Student: The site centres on a target asparagine at the end of a helix, with hydrophobic residues and glutamates nearby. What protein is this?

Tutor: It is a helix-turn-helix domain protein from Methanothrix, and the binder is an antibody Fv. Every structure and binding outcome we discuss comes from a model's prediction rather than from an experiment.

Student: These are the sequences, with each chain numbered sequentially.

Target: MSSDKKAETRWWDGAVGHRYALEVLQHPLRRRMLILIANGIKETDQIAMKLGLAAPLAEYHLQMLEKALVIEQAEGGWGITPTGELYLEHVEAKR

Starting design: VH: QVQLQQSGPELVKPGASVKISCKASGYDITLRQMSWVKQRPGEGPEWIGRIFVLLDDTSSTGKFKDKATLTADKSSNTAYIHLSSLTSEDSAVYFCARQGSDGALLYWGQGTTLTVSS VL: DIQMTQSPASLSASVGEAVTITCRLSENVNSDLAWYQQKQGKSPQLLVYRASNLAEGVPSRFSGSGSGTQFSLKINSLQPEDFGTYYCQHTSKYPFTFGGGTKLEIK

The predicted pose of the binder on its target:
């Protein structure tokens, strides 16, 4: 399973990656998704149900969070990344 | 640094009610689920339930369904457990603890001792 | 509710020895098992989450293992500060029940 490592994307190279993640997380729905995932609600259909979304729309927003490197796919659904934990606390705590 | 500060010890009579507070600092309580745990002297911890403040959603064991009510106040960043119809069986230390994504409890309050005596 | 059986209920060991504590469950919880240490009069402290991951600041002499229905916590080269009571807890589905505990005493 670890023999197929993907090339690392450039959006984690400091200030650029940080700003992109903040821009993605400006959307209130995506912030709520991140909070759900951070609390173990990780399957797309469960996330969609909790937020009142059609599954394709939920998947679209989850893919944006994945591209921002704040969540990742894991066995059993979505998982929050260490970077996602950091942005979650910084974005929400400053409010 | 995350801290959970609980209200002080309570001495109450049987049949009364009590409300124990758990004030969070270092994070917003809407970001994480919070568990409540009971521990009687000489016994192991007993999970009471949890609250997810973001969703205004609670779960508790059947044993505590009619005994404990979990609430929170976002503006004061404080979670509460309300215990009703108290008996001597309710004498214990009560803890709040923040859940991680996997449900494990990394941050704990200092505990609140409840003594129910006639 | 998932039944949890922790063994042994108590044990005595000397500083420098290794000990193993086990937790058996009535249902498969995959790797959703945590271990805690509790000192007299204190809150429990997380040692291990998701079966085998050490919490931050926990010494490497602690290790967790297992999956499914049987898990172990091992403490290598016991230190004076390791004596106390140890609890397992599953986090697979509500309620998140605890084991009955293992009291580790100095011999």
């Amino acid at each position: 399973m670890s023999s197929d490592k993907k090339a690392e994307t450039r959006w984690w190279d400091g200030a650029v990656g940080h700003r992109y993640a903040l821009e993605v997380l400006q959307h209130p729905l995506r912030r709520r998704m991140l909070i759900l995932i951070a609390n173990g609600i990780k399957e797309t259909d469960q996330i969609a149900m909790k937020l009142g979304l059609a599954a394709p729309l939920a998947e679209y927003h989850l893919q944006m969070l994945e591209k921002a490197l704040v969540i990742e796919q894991a066995e059993g659904g979505w998982g929050i990344t260490p970077t996602g934990e950091l942005y979650l606390e910084h974005v929400e705590a400053k409010r | 640094q995350v801290q959970l500060q609980q209200s002080g010890p309570e001495l109450v009579k049987p049949g009364a009610s009590v409300k124990i507070s758990c004030k969070a600092s270092g994070y917003d309580i809407t970001l994480r689920q919070m568990s409540w745990v009971k521990q009687r002297p000489g016994e192991g911890p007993e999970w009471i339930g949890r609250i997810f403040v973001l969703l205004d959603d609670t779960s508790s064991t059947g044993k505590f369904k009619d005994k404990a009510t979990l609430t929170a106040d976002k503006s004061s960043n404080t979670a509460y457990i309300h215990l009703s119809s108290l008996t001597s069986e309710d004498s214990a230390v009560y803890f709040c603890a923040r859940q991680g994504s996997d449900g494990a409890l990394l941050y704990w309050g200092q505990g609140t001792t409840l003594t129910v005596s006639s | 509710d998932i039944q949890m059986t922790q063994s042994p209920a108590s044990l005595s060991a000397s500083v420098g020895e290794a000990v193993t504590i086990t937790c058996r469950l009535s249902e498969n919880v995959n790797s959703d098992l945590a271990w805690y240490q509790q000192k007299q009069g204190k809150s429990p402290q997380l040692l291990v989450y998701r079966a085998s991951n050490l919490a931050e600041g926990v010494p490497s002499r602690f290790s967790g293992s297992g999956s499914g229905t049987q898990f172990s916590l091992k403490i290598n080269s016991l230190q004076p500060e390791d004596f106390g009571t140890y609890y397992c807890q599953h986090t697979s589905k509500y309620p998140f029940t605890f084991g009955g505990g293992t009291k580790l005493e100095i011999k």

How do they meet?

Tutor: Through the heavy chain. The target asparagine, Asn39, forms hydrogen bonds with heavy-chain Leu31 and Gln33, both involving their backbones. Heavy-chain Leu31, Phe52, Leu54 and Leu55 cover a hydrophobic patch around target Ile35 and Leu36. Heavy-chain Arg32 forms salt bridges with target Glu85 and Glu89, and heavy-chain Arg98 also pairs with Glu89.

Student: What does heavy-chain Asp28Asn do in CDR-H1?

Tutor: Predicted affinity increases. The aspartate only grazes target Glu92, while the asparagine grazes Ala93, which heavy-chain Leu31 now contacts too. Removing a negative charge near a glutamate probably eases repulsion. This mutant becomes the best design so far.

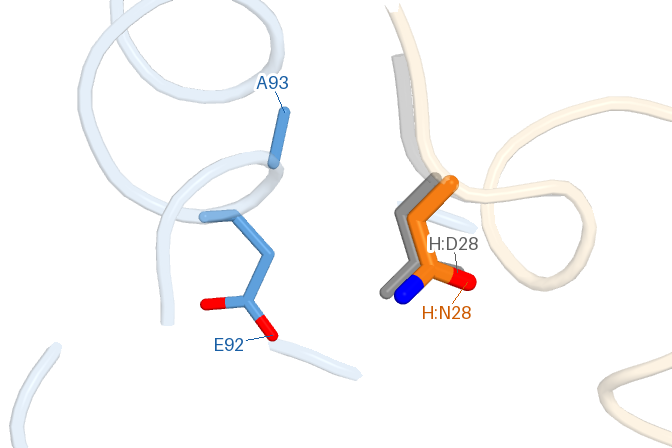
Heavy-chain Asp28Asn near target Glu92 and Ala93, with the old side chain in gray, the new one in orange and target residues in blue. Each close-up shows one of several predicted models, with close polar atoms joined by dashes; the description keeps to bonds found in a majority of the models.

Student: And heavy-chain Leu31Ile, in the same loop?

Tutor: It is a better predicted binder, and we keep it. Isoleucine retains leucine's contacts with target Ile35, Glu92 and Ala93 and its backbone bond to Asn39, and also reaches Leu88. Nearby, heavy-chain Asn28 gains hydrogen bonds to the backbones of target Ala93 and Arg95, and the heavy-chain Gly26 backbone bonds to target Lys94. The branched side chain may seat the whole loop more snugly.

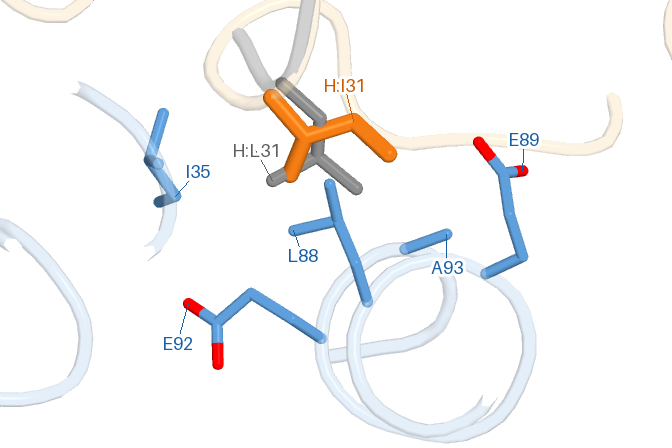
Heavy-chain Leu31Ile with target Ile35, Leu88, Glu92 and Ala93.

Student: What about heavy-chain Leu54Ile/Leu55Trp in CDR-H2?

Tutor: Predicted binding is greatly reduced. Ile54 touches target Ile35 as leucine does, and Trp55 adds target Arg32 and Leu51 to the existing Leu36 and Lys50 contacts. However, heavy-chain Ser101 loses its hydrogen bonds to target Glu85 and the Ala38 backbone. The bulky ring may shift the antibody, though neither mutation can be blamed alone.

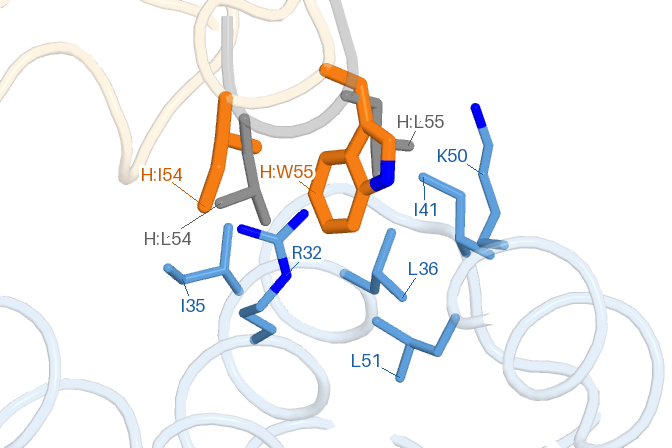
Heavy-chain Leu54Ile/Leu55Trp with target Arg32, Ile35, Leu36, Lys50 and Leu51.

Student: How does heavy-chain Ile31Ser fare?

Tutor: Predicted affinity decreases. Serine keeps the backbone bond to target Asn39 but gives up the packing against Ile35, Leu88, Glu92 and Ala93. Heavy-chain Gly26 and Asn28 also lose their bonds to target Lys94 and Ala93. A small polar side chain seems unable to fill this largely greasy space.

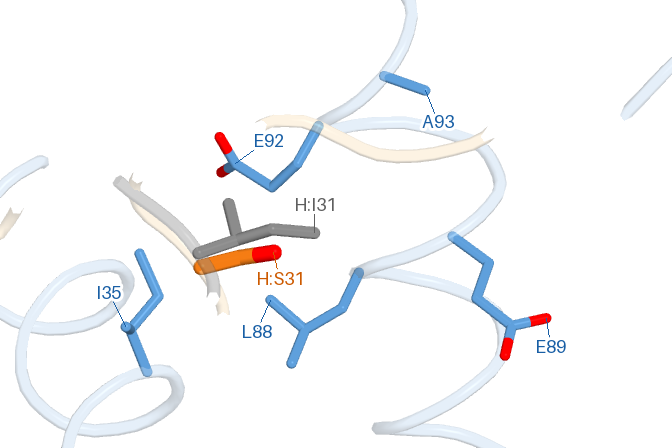
Heavy-chain Ile31Ser with target Ile35, Leu88, Glu92 and Ala93.

Student: What happens with heavy-chain Tyr27Asp?

Tutor: The calculation disfavors it. Both residues merely brush target Ala93, so the direct contact explains little. Elsewhere, heavy-chain Arg98 loses its salt bridge to target Glu89, and heavy-chain Arg32 and Ser101 lose their bonds to the target Ala38 backbone. The tyrosine may support the arrangement of the loops.

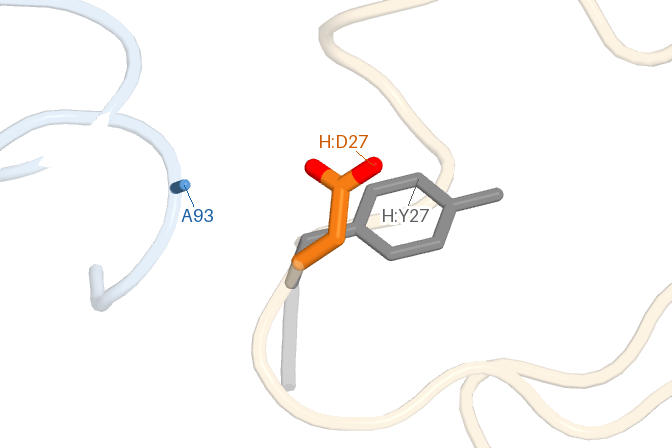
Heavy-chain Tyr27Asp beside target Ala93.

Student: And heavy-chain Ile31Thr?

Tutor: This is a poorer predicted binder. Threonine is branched like isoleucine and still meets target Ile35, Leu88 and Glu92, but it misses Ala93. The hydrogen bonds from heavy-chain Gly26 and Asn28 to target residues 93 to 95 disappear. Branching alone appears insufficient without isoleucine's size and nonpolar surface.

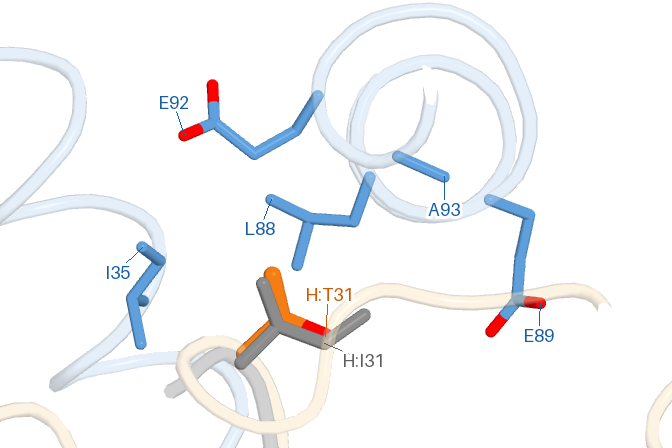
Heavy-chain Ile31Thr with target Ile35, Leu88, Glu92 and Ala93.

Student: In CDR-H3, what does heavy-chain Arg98His do?

Tutor: Predicted affinity decreases sharply. Arginine forms a salt bridge with target Glu89, whereas the shorter, mostly neutral histidine makes no lasting contact with the target. Heavy-chain Arg32 loses its own bridge to Glu89 as well, suggesting that the arginines hold this glutamate cooperatively.

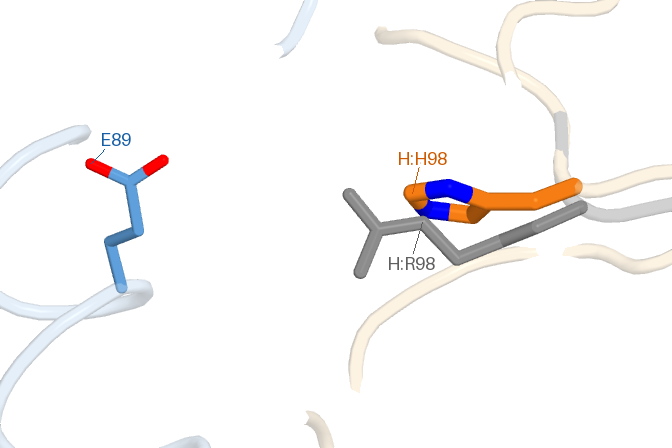
Heavy-chain Arg98His near target Glu89.

Student: How about heavy-chain Tyr27Lys?

Tutor: It is strongly disfavored by the calculation. Lysine trades tyrosine's faint touch on target Ala93 for a salt bridge with Glu89. Yet heavy-chain Ser101 loses its bonds to target Ala38 and Glu85, and heavy-chain Gly26 its bond to Lys94. Since either charge fares badly here, losing the ring's structural support is a plausible cause.

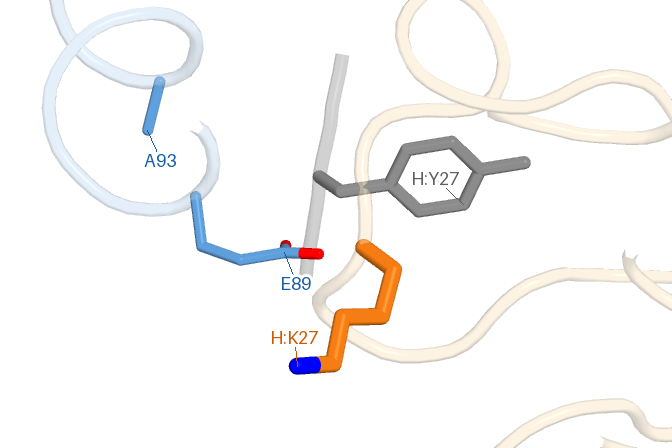
Heavy-chain Tyr27Lys with target Glu89 and Ala93.

Student: What follows from heavy-chain Arg32Leu?

Tutor: The mutant is a much poorer predicted binder. Arginine bridges to target Glu85 and Glu89 and hydrogen-bonds to the Ala38 backbone. Leucine can do none of that, and only skims Ala38, Asn39 and Glu89. The bonds to target residues 93 to 95 go too. This acidic spot seems to need a long, positive hydrogen-bond donor.

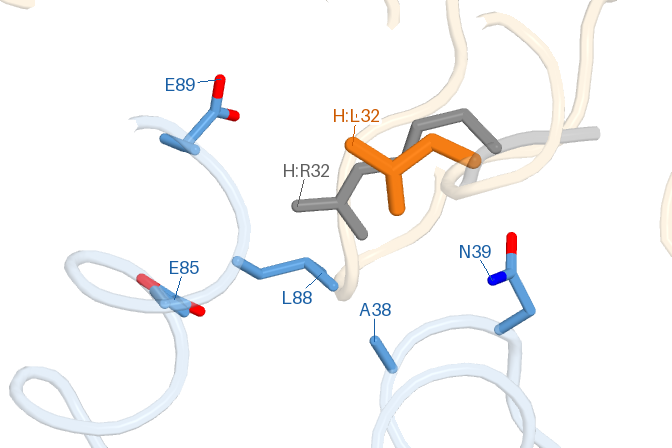
Heavy-chain Arg32Leu with target Ala38, Asn39, Glu85 and Glu89.

Student: And heavy-chain Tyr27Pro/Leu55Ile?

Tutor: Predicted binding is reduced. Proline brushes target Ala93 as tyrosine does, and Ile55 keeps leucine's contacts with target Leu36 and Lys50. Heavy-chain Gly26 and Ser101, however, lose their bonds to target Lys94 and Ala38. That resembles the other replacements of Tyr27, but the pair leaves the effect of Ile55 unresolved.

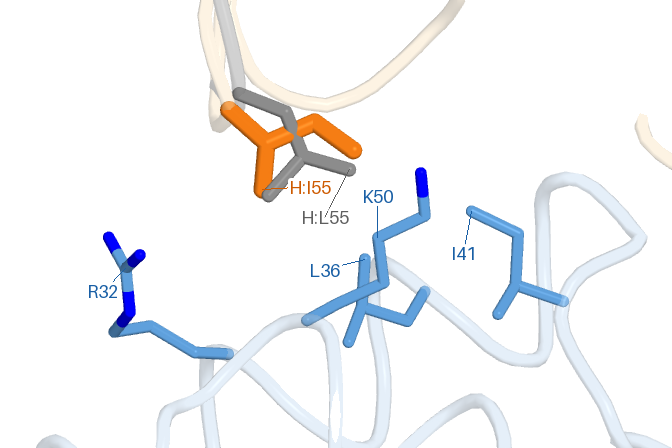
Heavy-chain Leu55Ile with target Arg32, Leu36, Ile41 and Lys50.

Student: What about heavy-chain Asn28Asp/Ile31Arg?

Tutor: There is a large decrease in predicted affinity. Asp28 loses the bonds to target Ala93 and Arg95 and sits at the fringe of Glu92. Arg31 keeps the Asn39 bond and the Leu88 contact, but leaves Ile35, Glu92 and Ala93. It bridges to target Glu89 while heavy-chain Arg98 stops doing so, so the new salt bridge may simply displace an old one. This mutant cannot separate the costs of its mutations.

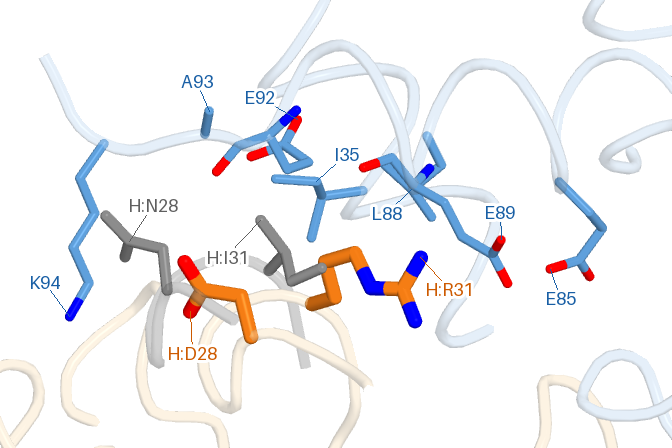
Heavy-chain Asn28Asp/Ile31Arg with target Ile35, Leu88, Glu89, Glu92 and Ala93.

Student: How does heavy-chain Leu54Tyr compare with the best design so far?

Tutor: It is a poorer predicted binder. Leucine touches target Ile35, and tyrosine extends that to target Arg32 and Leu36. Meanwhile, heavy-chain Gly26 and Asn28 lose their bonds to target Lys94 and Arg95, and heavy-chain Ile31 leaves Glu92. The hydroxyl might be awkward on this patch, but the contacts do not settle the cause.

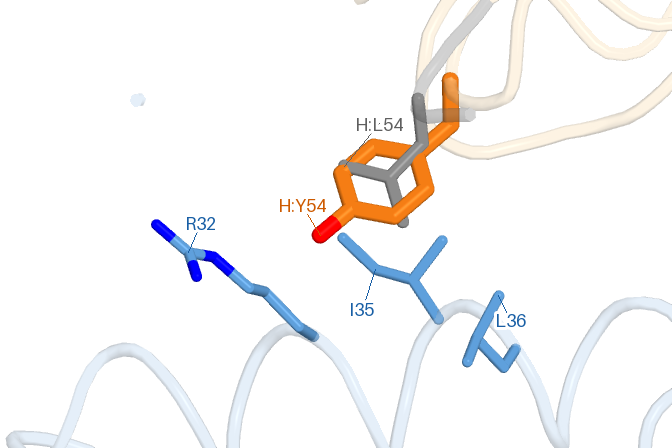
Heavy-chain Leu54Tyr with target Arg32, Ile35 and Leu36.

Student: And heavy-chain Asn28Val?

Tutor: Predicted binding is essentially unchanged, so Asn28 stays. Valine preserves the backbone-to-backbone bond with target Ala93, though it loses the packing there and the bond to Arg95. Light-chain Tyr49 picks up a contact with target Ser2. Asparagine's amide therefore looks dispensable, and being uncharged may matter more.

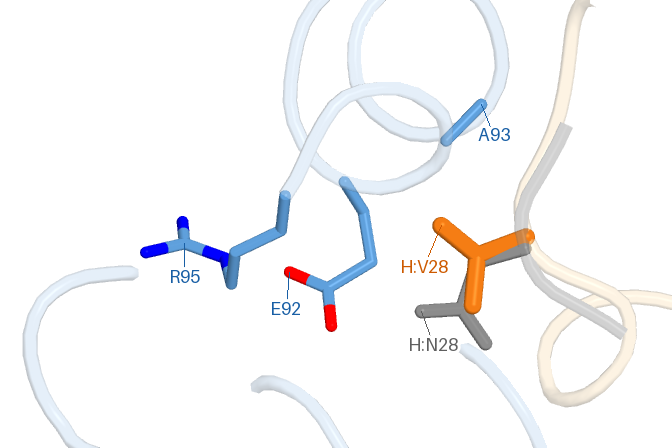
Heavy-chain Asn28Val with target Glu92, Ala93 and Arg95.

Student: What does heavy-chain Ser101Tyr do in CDR-H3?

Tutor: Predicted affinity decreases substantially. Serine hydrogen-bonds to target Glu85 and the Ala38 backbone, while tyrosine just rests against Ala38 and Gly40. Its hydroxyl is probably too far from the main chain to make the same bonds, and the ring's packing does not appear to compensate.

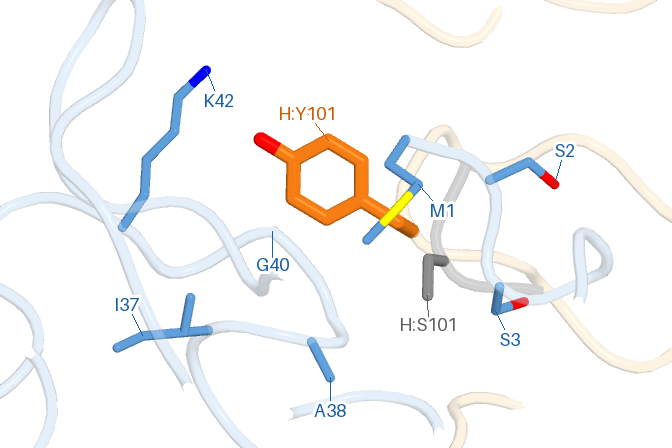
Heavy-chain Ser101Tyr with target Ile37, Ala38, Gly40 and Lys42.

Student: What about heavy-chain Asn28Asp by itself?

Tutor: The calculation strongly disfavors it. Aspartate loses the bonds to target Ala93 and Arg95, making only glancing contact with Glu92 and Ala93. Heavy-chain Ile31 slips off Ala93, and heavy-chain Gly26 loses its bond to Lys94. With valine tolerated, repulsion from target Glu92 is the likely reason. This mutation could also account for the earlier pair's result, so Arg31 remains unjudged.

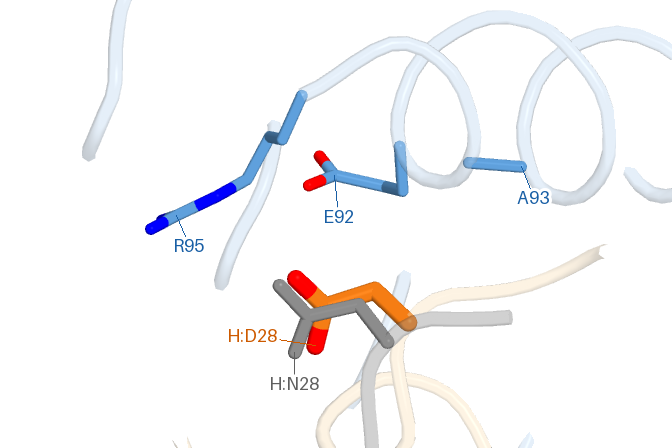
Heavy-chain Asn28Asp with target Glu92, Ala93 and Arg95.

Student: And heavy-chain Arg32Thr/Arg98Leu?

Tutor: Predicted binding is severely reduced. The model cannot place the antibody reliably, so the new residues' contacts are unknown. The mutations remove the side chains that form salt bridges with target Glu85 and Glu89, and the result agrees with the cost of replacing either arginine alone.

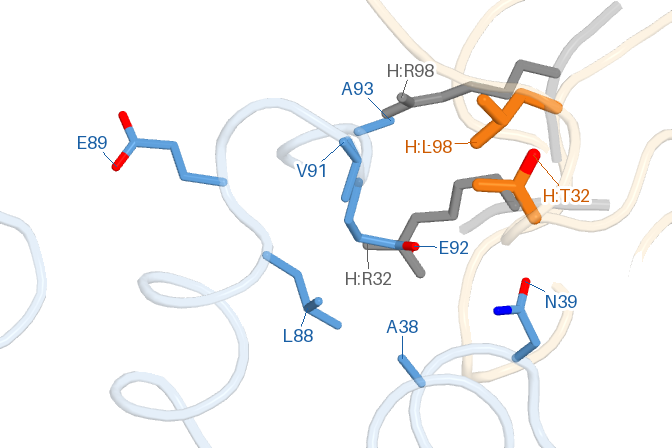
Heavy-chain Arg32Thr/Arg98Leu with target Ala38, Asn39, Leu88 and Glu89.

Student: What happens with heavy-chain Leu54Phe/Gly103Leu?

Tutor: Predicted binding is improved, and both mutations are kept. Phe54 spreads from target Ile35 onto target Arg32 and Leu36. In CDR-H3, Leu103 lies against target Asn39, where glycine has no stable contact. These gains apparently outweigh heavy-chain Asn28 losing its Arg95 bond and Ala93 packing, and Ile31 leaving Glu92. Tyr54 reaches the same residues yet is disfavored, so the difference could come from the missing hydroxyl, from Leu103, or from both.

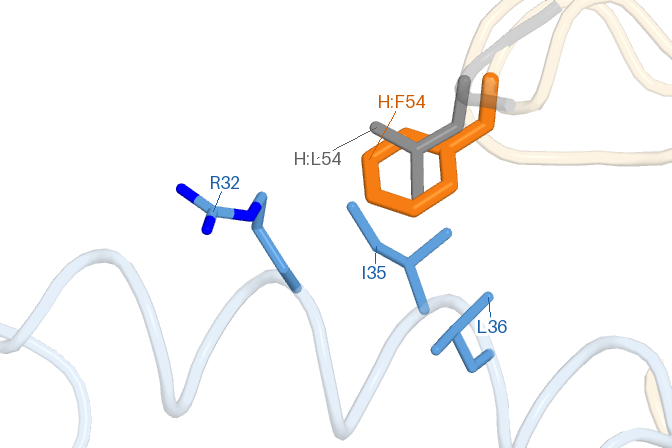
Heavy-chain Leu54Phe with target Arg32, Ile35 and Leu36.

Student: Which design is best overall?

Tutor: That one, which carries heavy-chain Asp28Asn/Leu31Ile/Leu54Phe/Gly103Leu and an unaltered light chain. It is a far better predicted binder than the starting design, and the model is confident about its interface.

Final design: VH: QVQLQQSGPELVKPGASVKISCKASGYNITIRQMSWVKQRPGEGPEWIGRIFVFLDDTSSTGKFKDKATLTADKSSNTAYIHLSSLTSEDSAVYFCARQGSDLALLYWGQGTTLTVSS VL: DIQMTQSPASLSASVGEAVTITCRLSENVNSDLAWYQQKQGKSPQLLVYRASNLAEGVPSRFSGSGSGTQFSLKINSLQPEDFGTYYCQHTSKYPFTFGGGTKLEIK

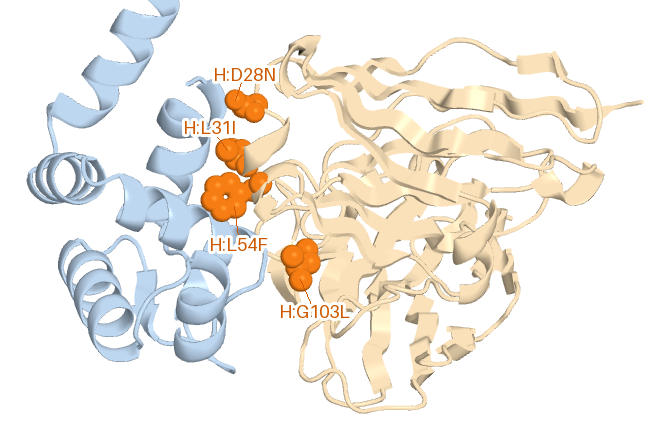
The whole final complex, with the target in pale blue, the binder in pale orange and the side chains that differ from the start as orange spheres.

Student: So what does this target want from a binder?

Tutor: The predictions favor a heavy chain that surrounds target Asn39, with hydrogen bonds from positions 31 and 33 and packing from Phe52 and Leu103. They favor arginines at heavy-chain 32 and 98 for target Glu85 and Glu89, with a small hydrogen-bonding serine at 101.

The hydrophobic surface is best served by isoleucine at heavy-chain 31, against target Ile35, Leu88 and Ala93, and by nonpolar residues at 52, 54 and 55 around target Ile35 and Leu36. Phe54 and Leu103 are supported only as a pair. Heavy-chain 28 does best uncharged, with its backbone bonded to target Ala93, and Tyr27 is worth keeping despite its minimal contact.

The predictions argue against a negative charge at heavy-chain 28, small polar residues at 31, tyrosine at 54 or 101, and replacing either arginine. Extra bulk or a new salt bridge is also no assured gain when existing hydrogen bonds are lost along the way.